The target was a bacterial phospholipase/carboxylesterase/thioesterase domain-containing protein.

Target sequence: MCEGLAGACAQDQVRAGEWTRMRQPRERHMIRFMALTALAIGLGAGAASAQKVADLGFSGMDPKSGKAPKQVVIFFHGYTQRGMAMKPLADTLAKRLPDAAFIFNDGPLTQGDGKSWYVLRGEDPDNTKSAVKKLAVDTVTKASEGLKVPHDKIVVVGFSQGGGVAFDAGSCSAPDVKAVVSLAGILANGDCTKEASGKPAEVLIVHNDGDPTVKADRIQAFQEQLKKDGYESKLETVAGTSHWPAPEGLIKAQDFIVAQLGG

Starting minibinder sequence: METAKERILKILKEKYKEKYGGDFSDEEMLEVYKSFGGIEFLDMFLFTEEEAKEFIRENREDLEELMEKNELSEDMKEYIRKVLEE

Backbone model:
């Protein structure tokens, strides 16, 4: 289980009380349940042997091979979505990475009938961003330790606001994972506080040129900021008019992930 | 006998498996559907726009039943009505 901040995010993924007072601009989803008592607790009492994803209190998929995982792919969904929004990507990847585990937790904040990682506007967005950085880093740490998969066999993937969370979890605010994939996302604050260590994660950004939510200039600004902060990144822009990546963009993301994890 | 909901979910699960190779329980399929706001799930994620319109027309009676029972989002109801009025 997350420990640490009283009432923040550390206790579990289903605590929503402290953040429910935050305003949100929109919600449309009608889902009521699931509480992950995502009792992803890694504190010493437990035997943190190589376990199933659910035994760590995570939502996700164990390796299709039935063997101990050799890689992990961790997903961060978009604003007002749920972790299940990322399952289609995990299903497709599982066919190519039969030894990988996949994690797609819900964000800690309730937004309408869905979840989010931080609020976009409202009373205290900076505090929610700080809390989510810790939660995201802790998620990678717990997955690595609990599944016995080193950081250089982990890829983090985020959609929209989840893209900034993935970057925080996998590179910007933490020891580098193998790679970070941002699907139409940007940094939450538009900057990055690099933690110097080892080899930087490889960064892929996927974007539809007609994305009505995150315009091309914001993606270019993100890439420029990464470069100023010492990160190299690859941008794959494809034709599309939705916020969710077009099929060609999803294929490019999958090919990149498989190449990074060594097939 | 299958309900309208069961018939619709079966079609969506078969299309999903064809496209992505995964399996779902009914509850998981509904979670994925709702996670994308319904319309994007049909139009971009699961079907092309023309396939979505065809799906709606071919399953009109079941979808109208689900709309009447308030088992679809308001955005999805509005989209279905628009397609059926064409």
């Amino acid at each position: 289980m997350c420990e640490g901040l009283a009432g923040a995010c550390a206790q579990d993924q289903v605590r929503a009380g402290e953040w429910t007072r935050m305003r949100q601009p929109r919600e449309r989803h009608m889902i009521r349940f699931m509480a992950l008592t995502a009792l992803a607790i890694g504190l010493g009492a437990g035997a943190a042997s190589a376990q199933k994803v659910a035994d760590l209190g995570f939502s996700g998929m164990d390796p299709k091979s039935g063997k101990a995982p050799k890689q992990v792919v961790i997903f961060f969904h978009g604003y007002t979505q749920r972790g299940m929004a990322m399952k289609p990507l995990a299903d497709t990847l599982a066919k190519r990475l039969p030894d990988a585990a996949f994690i797609f937790n819900d964000g800690p904040l309730t937004q309408g009938d869905g979840k989010s990682w931080y609020v976009l506007r409202g009373e205290d967005p900076d505090n929610t961003k700080s809390a989510v950085k810790k939660l995201a880093v802790d998620t990678v740490t717990k997955a690595s330790e609990g599944l016995k998969v080193p950081h250089d066999k982990i890829v983090v993937v985020g959609f929209s606001q989840g893209g900034g969370v993935a970057f925080d979890a996998g590179s910007c605010s933490a020891p580098d994972v193998k790679a970070v994939v941002s699907l139409a996302g940007i940094l939450a604050n538009g900057d990055c506080t690099k933690e110097a260590s080892g080899k930087p994660a490889e960064v892929l950004i996927v974007h539809n040129d007609g994305d009505p939510t995150v315009k091309a200039d914001r993606i270019q600004a993100f890439q420029e900021q990464l470069k100023k902060d010492g990160y190299e990144s690859k941008l794959e822009t494809v034709a599309g008019t939705s916020h969710w990546p077009a099929p060609e963009g999803l294929i490019k993301a999958q090919d990149f992930i498989v190449a990074q994890l060594g097939g | 006998m299958e309900t309208a909901k069961e018939r619709i979910l079966k079609i969506l699960k078969e299309k999903y498996k064809e496209k992505y190779g995964g399996d779902f329980s009914d509850e998981e399929m509904l979670e994925v559907y709702k996670s994308f706001g319904g319309i994007e799930f049909l139009d971009m994620f699961l079907f092309t726009e023309e396939e979505a319109k065809e799906f709606i027309r071919e399953n009109r009676e079941d979808l109208e039943e689900l709309m009447e029972k308030n088992e679809l989002s308001e955005d999805m109801k509005e989209y279905i009505r628009k397609v059926l009025e064409e």

Every structure and every effect on binding described here was computed, and none was measured in an experiment.

The first variant changed the binder's phenylalanine 36 to isoleucine and phenylalanine 45 to leucine, and it was predicted to weaken binding. In the parent, the best design so far, both rings rested against the target's Trp244, with Phe36 also reaching target Ala85 and Phe45 target Pro88. With smaller, nonaromatic side chains, the binder could not be placed reliably. Lost ring packing was a plausible cause, although the two swaps could not be judged separately.

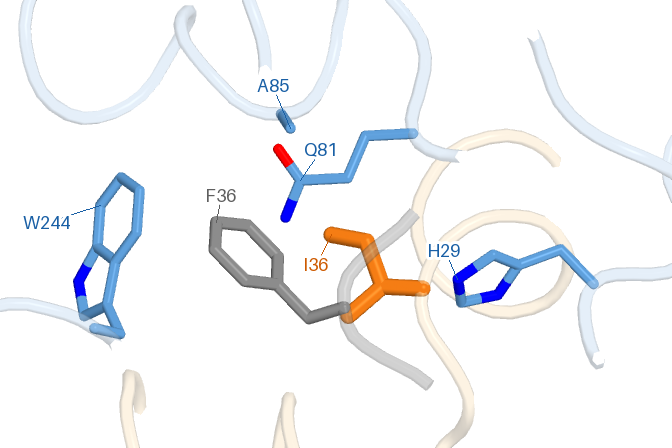
Phenylalanine 36 to isoleucine is overlaid on the parent's pose, with the old side chain gray, the new one orange, and target residues including Ala85 and Trp244 blue. These views use one predicted model apiece and draw its polar contacts as dashes; a bond that most other predictions lack is treated as absent in the text.

Changing aspartate 43 to serine was also predicted to weaken binding. Asp43, in the binder's third helix, had no lasting contact with the target, yet the serine variant found no convincing position on it. The contacts did not explain the loss.

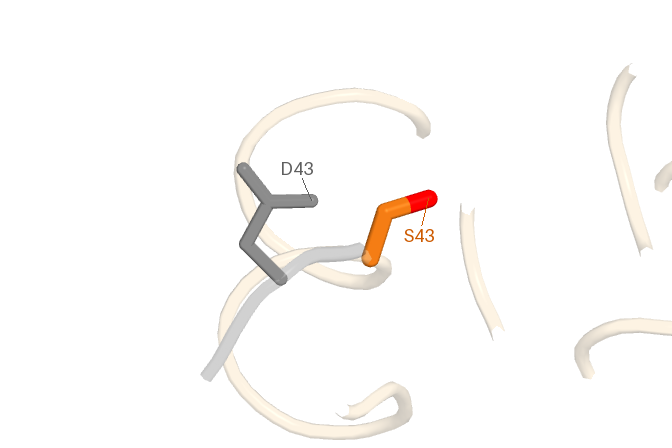
Aspartate 43 to serine is overlaid on the parent's pose, with no target residue near enough to draw.

Next came isoleucine 39 to lysine, which was predicted to strengthen binding. Neither side chain, also in the third helix, kept in touch with the target, but the binder shifted and its Tyr20 gained packing against target Thr92. Any benefit was probably indirect, perhaps because lysine tolerates water better than isoleucine does. This variant became the parent.

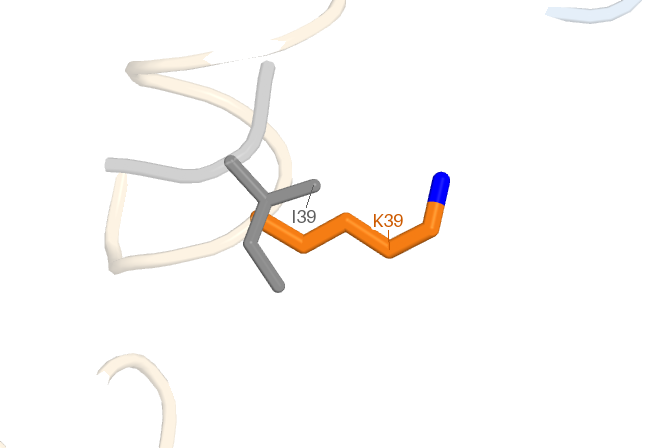
Isoleucine 39 to lysine is shown with no target residue within drawing range.

Swapping aspartate 75 to glutamate left predicted binding essentially unchanged. The swap lengthened an acidic side chain in the binder's fifth helix, and although the pose shifted, neither version engaged the target consistently. The parent was kept.

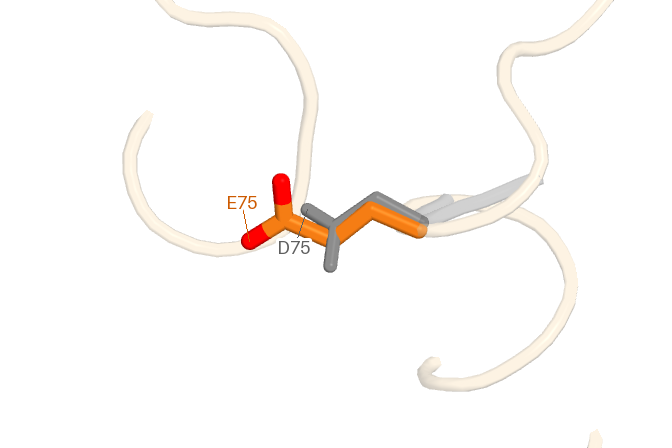
Aspartate 75 to glutamate is shown with the parent laid onto the new pose and no target residue nearby.

With phenylalanine 24 to arginine, binding was predicted to weaken sharply. From a binder loop, Phe24 had lain against the target's Met84 and Lys87, and the variant had no dependable pose. A phenyl ring suits both methionine and the hydrocarbon stem of lysine. Arginine probably gave up that fit while bringing a positive charge near another one.

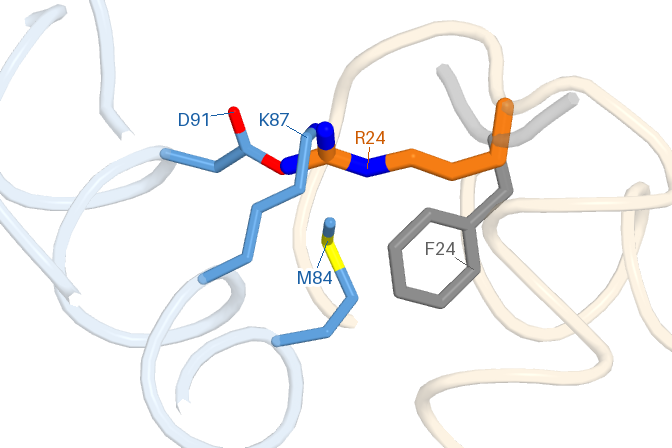
Phenylalanine 24 to arginine is overlaid on the parent's pose beside target Met84, Lys87 and Asp91.

In the same loop, glycine 22 to phenylalanine was predicted to weaken binding greatly. Gly22 had only grazed the target's Asp91, and with the ring present the binder's placement became uncertain. Glycine takes little room and permits unusual backbone angles, so the swap may have crowded the interface or strained the loop.

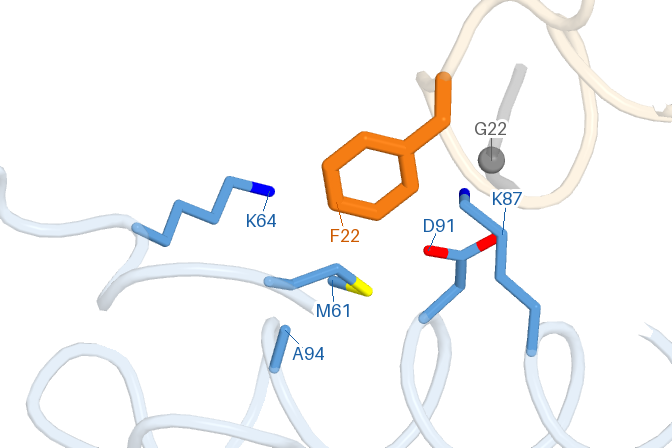
Glycine 22 to phenylalanine appears with target residues including Lys87, Asp91 and Ala94.

A variant pairing tyrosine 16 to phenylalanine with phenylalanine 36 to isoleucine was predicted to weaken binding severely. Tyr16, in the binder's first helix, had leaned on target Pro88 and hydrogen-bonded to target Asp91, while Phe36 had met target Trp244. The pair removed a bonding hydroxyl at one site and a ring at the other, and no reliable pose emerged. Either loss could have mattered.

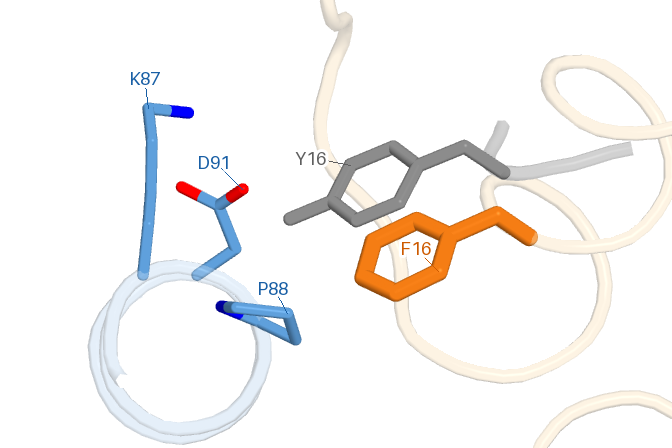
Tyrosine 16 to phenylalanine is shown with target Lys87, Pro88 and Asp91.

Leucine 46 to glutamine, together with aspartate 75 to glutamate, was predicted to strengthen binding. The binder took up a different pose, in which its loop residue Gln46 lay against the target's Pro247, whereas Leu46 had had no regular partner. Glutamine can pack through its stem while leaving its amide in water. Glu75 still made no steady contact and had been neutral alone, so Gln46 was the likelier contributor. Both swaps were carried forward.

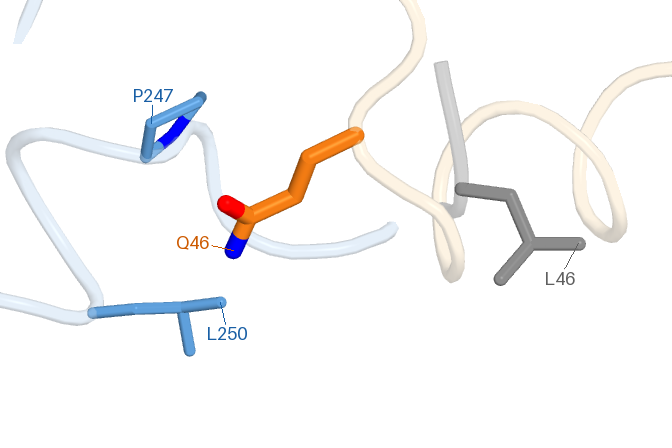
Leucine 46 to glutamine is shown near target Pro247 and Leu250, with the parent laid onto the new pose.

For tyrosine 16 to proline combined with phenylalanine 24 to histidine, the prediction was much weaker binding. The binder's Tyr16 had held target Pro88 and Asp91, and its Phe24 had covered target Met84 and Lys87. The variant could not be positioned with any certainty. Proline tends to break helices and lacks tyrosine's hydroxyl, and histidine is more polar than phenylalanine, so either or both could have been responsible.

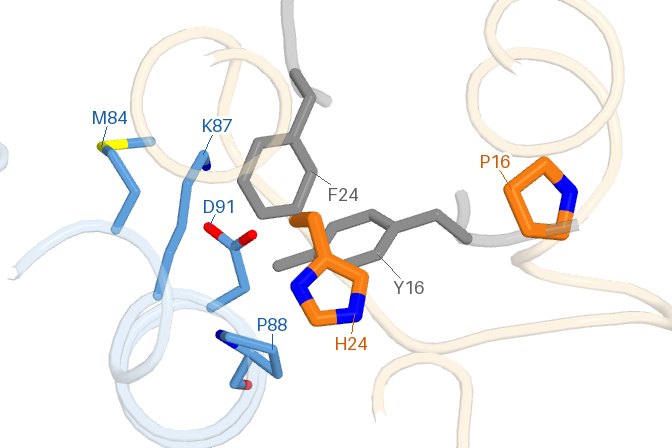
Tyrosine 16 to proline and phenylalanine 24 to histidine are overlaid on the parent's pose with target Met84, Lys87, Pro88 and Asp91.

Turning tyrosine 20 to arginine was predicted to weaken binding. In the binder's first helix, Arg20 kept tyrosine's packing against target Pro88 and added hydrogen bonds to that residue's backbone and to target Thr92. As the pose shifted, binder Phe24 also reached Pro88 and the backbone of binder Ser35 bonded to target Gln81, while binder Lys34 left target Asp113. The new bonds may not have repaid the cost of drawing a flexible, charged side chain out of water.

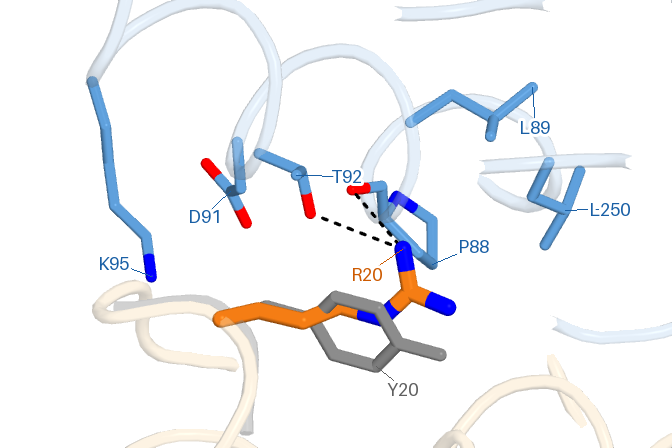
Tyrosine 20 to arginine appears among target residues including Pro88, Asp91, Thr92 and Lys95.

In the binder's second helix, valine 32 to methionine was predicted to strengthen binding. Val32 had touched the target's Met84 and Ala85, whereas Met32 spanned Met84 and Pro88, suggesting that a longer, flexible hydrophobic chain suited this patch.

The pose shifted too. Binder Glu28 gained packing with target Lys87, and binder Glu31 with target Met84. Against that, binder Phe24 left Met84 and Lys87, binder Phe36 left target Gln81, and binder Lys34 approached the like charge of target Arg82. The variant became the new parent.

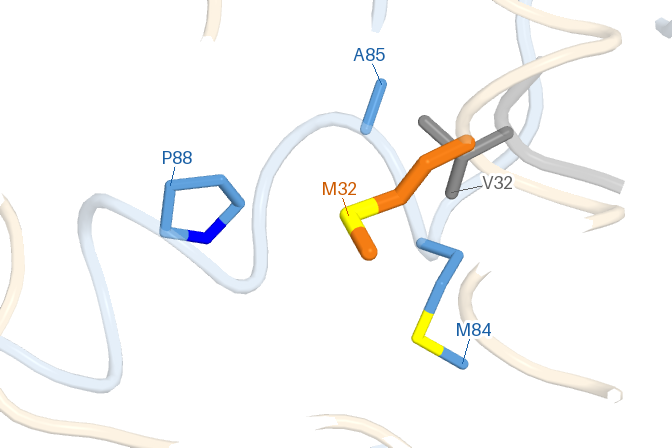
Valine 32 to methionine is shown with target Met84, Ala85 and Pro88.

Enlarging phenylalanine 36 to tryptophan was predicted to weaken binding substantially. Phe36 had reached from its binder loop to both Ala85 and Trp244 of the target, but Trp36 kept only Ala85. The pose shifted, separating binder Glu28 from target Lys87 and binder Gln46 from target Pro247. The site seemed to favor phenylalanine's particular shape over a larger aromatic surface.

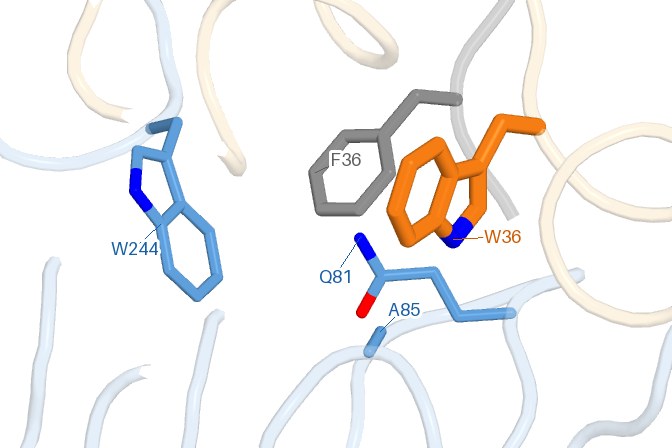
Phenylalanine 36 to tryptophan is shown beside target Gln81, Ala85 and Trp244.

When aspartate 23 to leucine accompanied phenylalanine 36 to tyrosine, binding was predicted to weaken greatly. The backbone of the binder's loop residue Asp23 had hydrogen-bonded to target Lys87. In the variant's different pose, Leu23 had no lasting partner and Tyr36 merely brushed target Ala85 and Trp244. An added hydroxyl may have fitted poorly there, but the effects of the two swaps could not be separated.

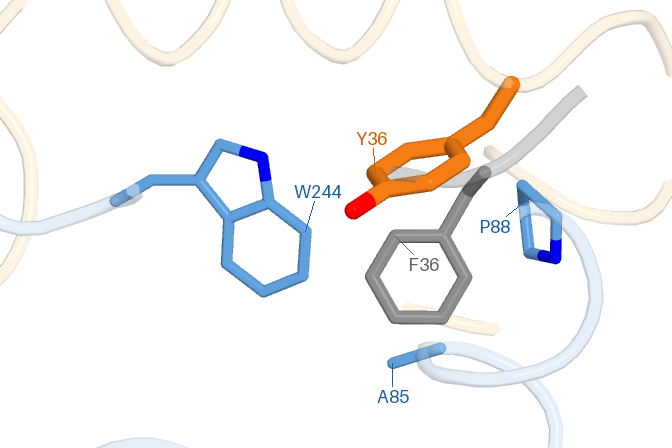
Phenylalanine 36 to tyrosine is shown with target Ala85, Pro88 and Trp244, with the parent laid onto the new pose.

Glutamate 28 to tyrosine was predicted to weaken binding by a wide margin. From the binder's second helix, Glu28 had lain along the target's Met84 and Lys87, and the variant yielded no trustworthy pose. The rigid ring may have been too bulky, and it also removed a negative charge from beside a lysine.

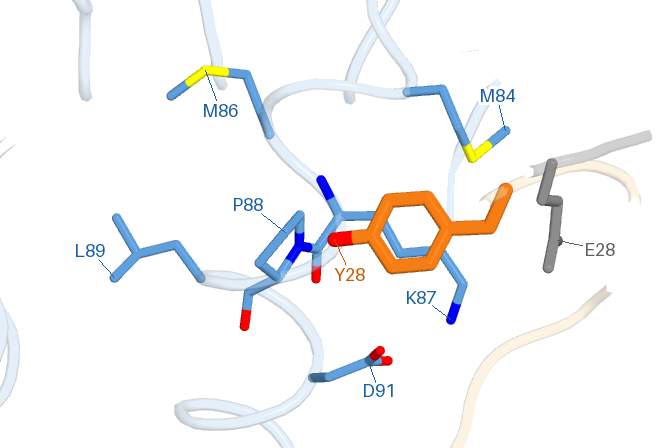
Glutamate 28 to tyrosine is overlaid on the parent's pose among target residues including Met84, Lys87 and Pro88.

Changing aspartate 43 to histidine was predicted to weaken binding sharply. By now the binder's Asp43 rested against target Ser242, and His43 did the same, so the contacts offered no explanation. Since serine had also fared worse here, the negative charge may have mattered.

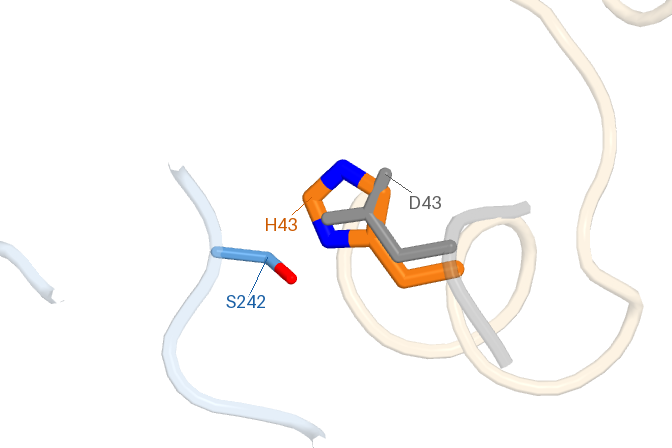
Aspartate 43 to histidine is shown next to target Ser242.

The best design overall was therefore the parent that emerged from valine 32 to methionine, which also carried isoleucine 39 to lysine, leucine 46 to glutamine and aspartate 75 to glutamate. Together these swaps were predicted to strengthen binding greatly over the start, and the interface was modelled with confidence.

Final sequence: METAKERILKILKEKYKEKYGGDFSDEEMLEMYKSFGGKEFLDMFQFTEEEAKEFIRENREDLEELMEKNELSEEMKEYIRKVLEE

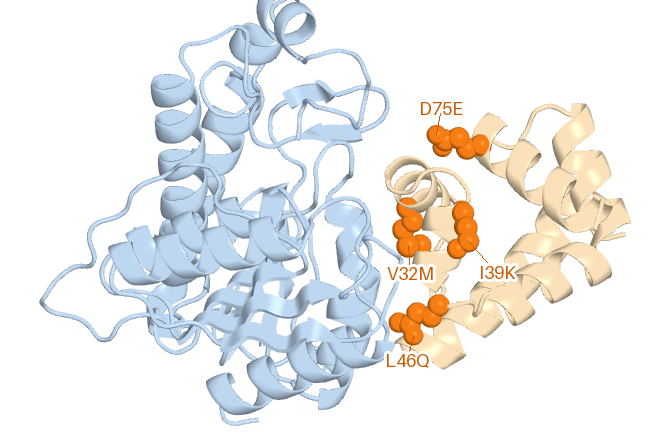
The whole final complex shows the target in pale blue and the binder in pale orange, with side chains that differ from the start as orange spheres.

What the predictions favored was a binder that covered the target's Met84, Ala85, Pro88 and Trp244 with well-fitted hydrophobic side chains. That meant methionine at binder position 32, bridging Met84 and Pro88, and phenylalanine at 36, against Ala85 and Trp244. The binder's Met44, never varied, also touched Pro88 and Trp244. Tyrosines at 16 and 20 combined packing on Pro88 with hydrogen bonds, Tyr16 to target Asp91 and Tyr20 to target Trp244 and, through its backbone, Thr92.

Around that center, the predictions favored the binder's Glu28 beside target Lys87, its Asp43 beside target Ser242, and probably its Gln46 against target Pro247. They also preferred lysine to isoleucine at 39, despite its lack of a steady contact. They argued against bulkier aromatic side chains at binder positions 22, 28 and 36, against arginine in place of the rings at 20 and 24, and against serine or histidine at 43. Extra bulk or extra hydrogen bonds alone were no guarantee of stronger predicted binding.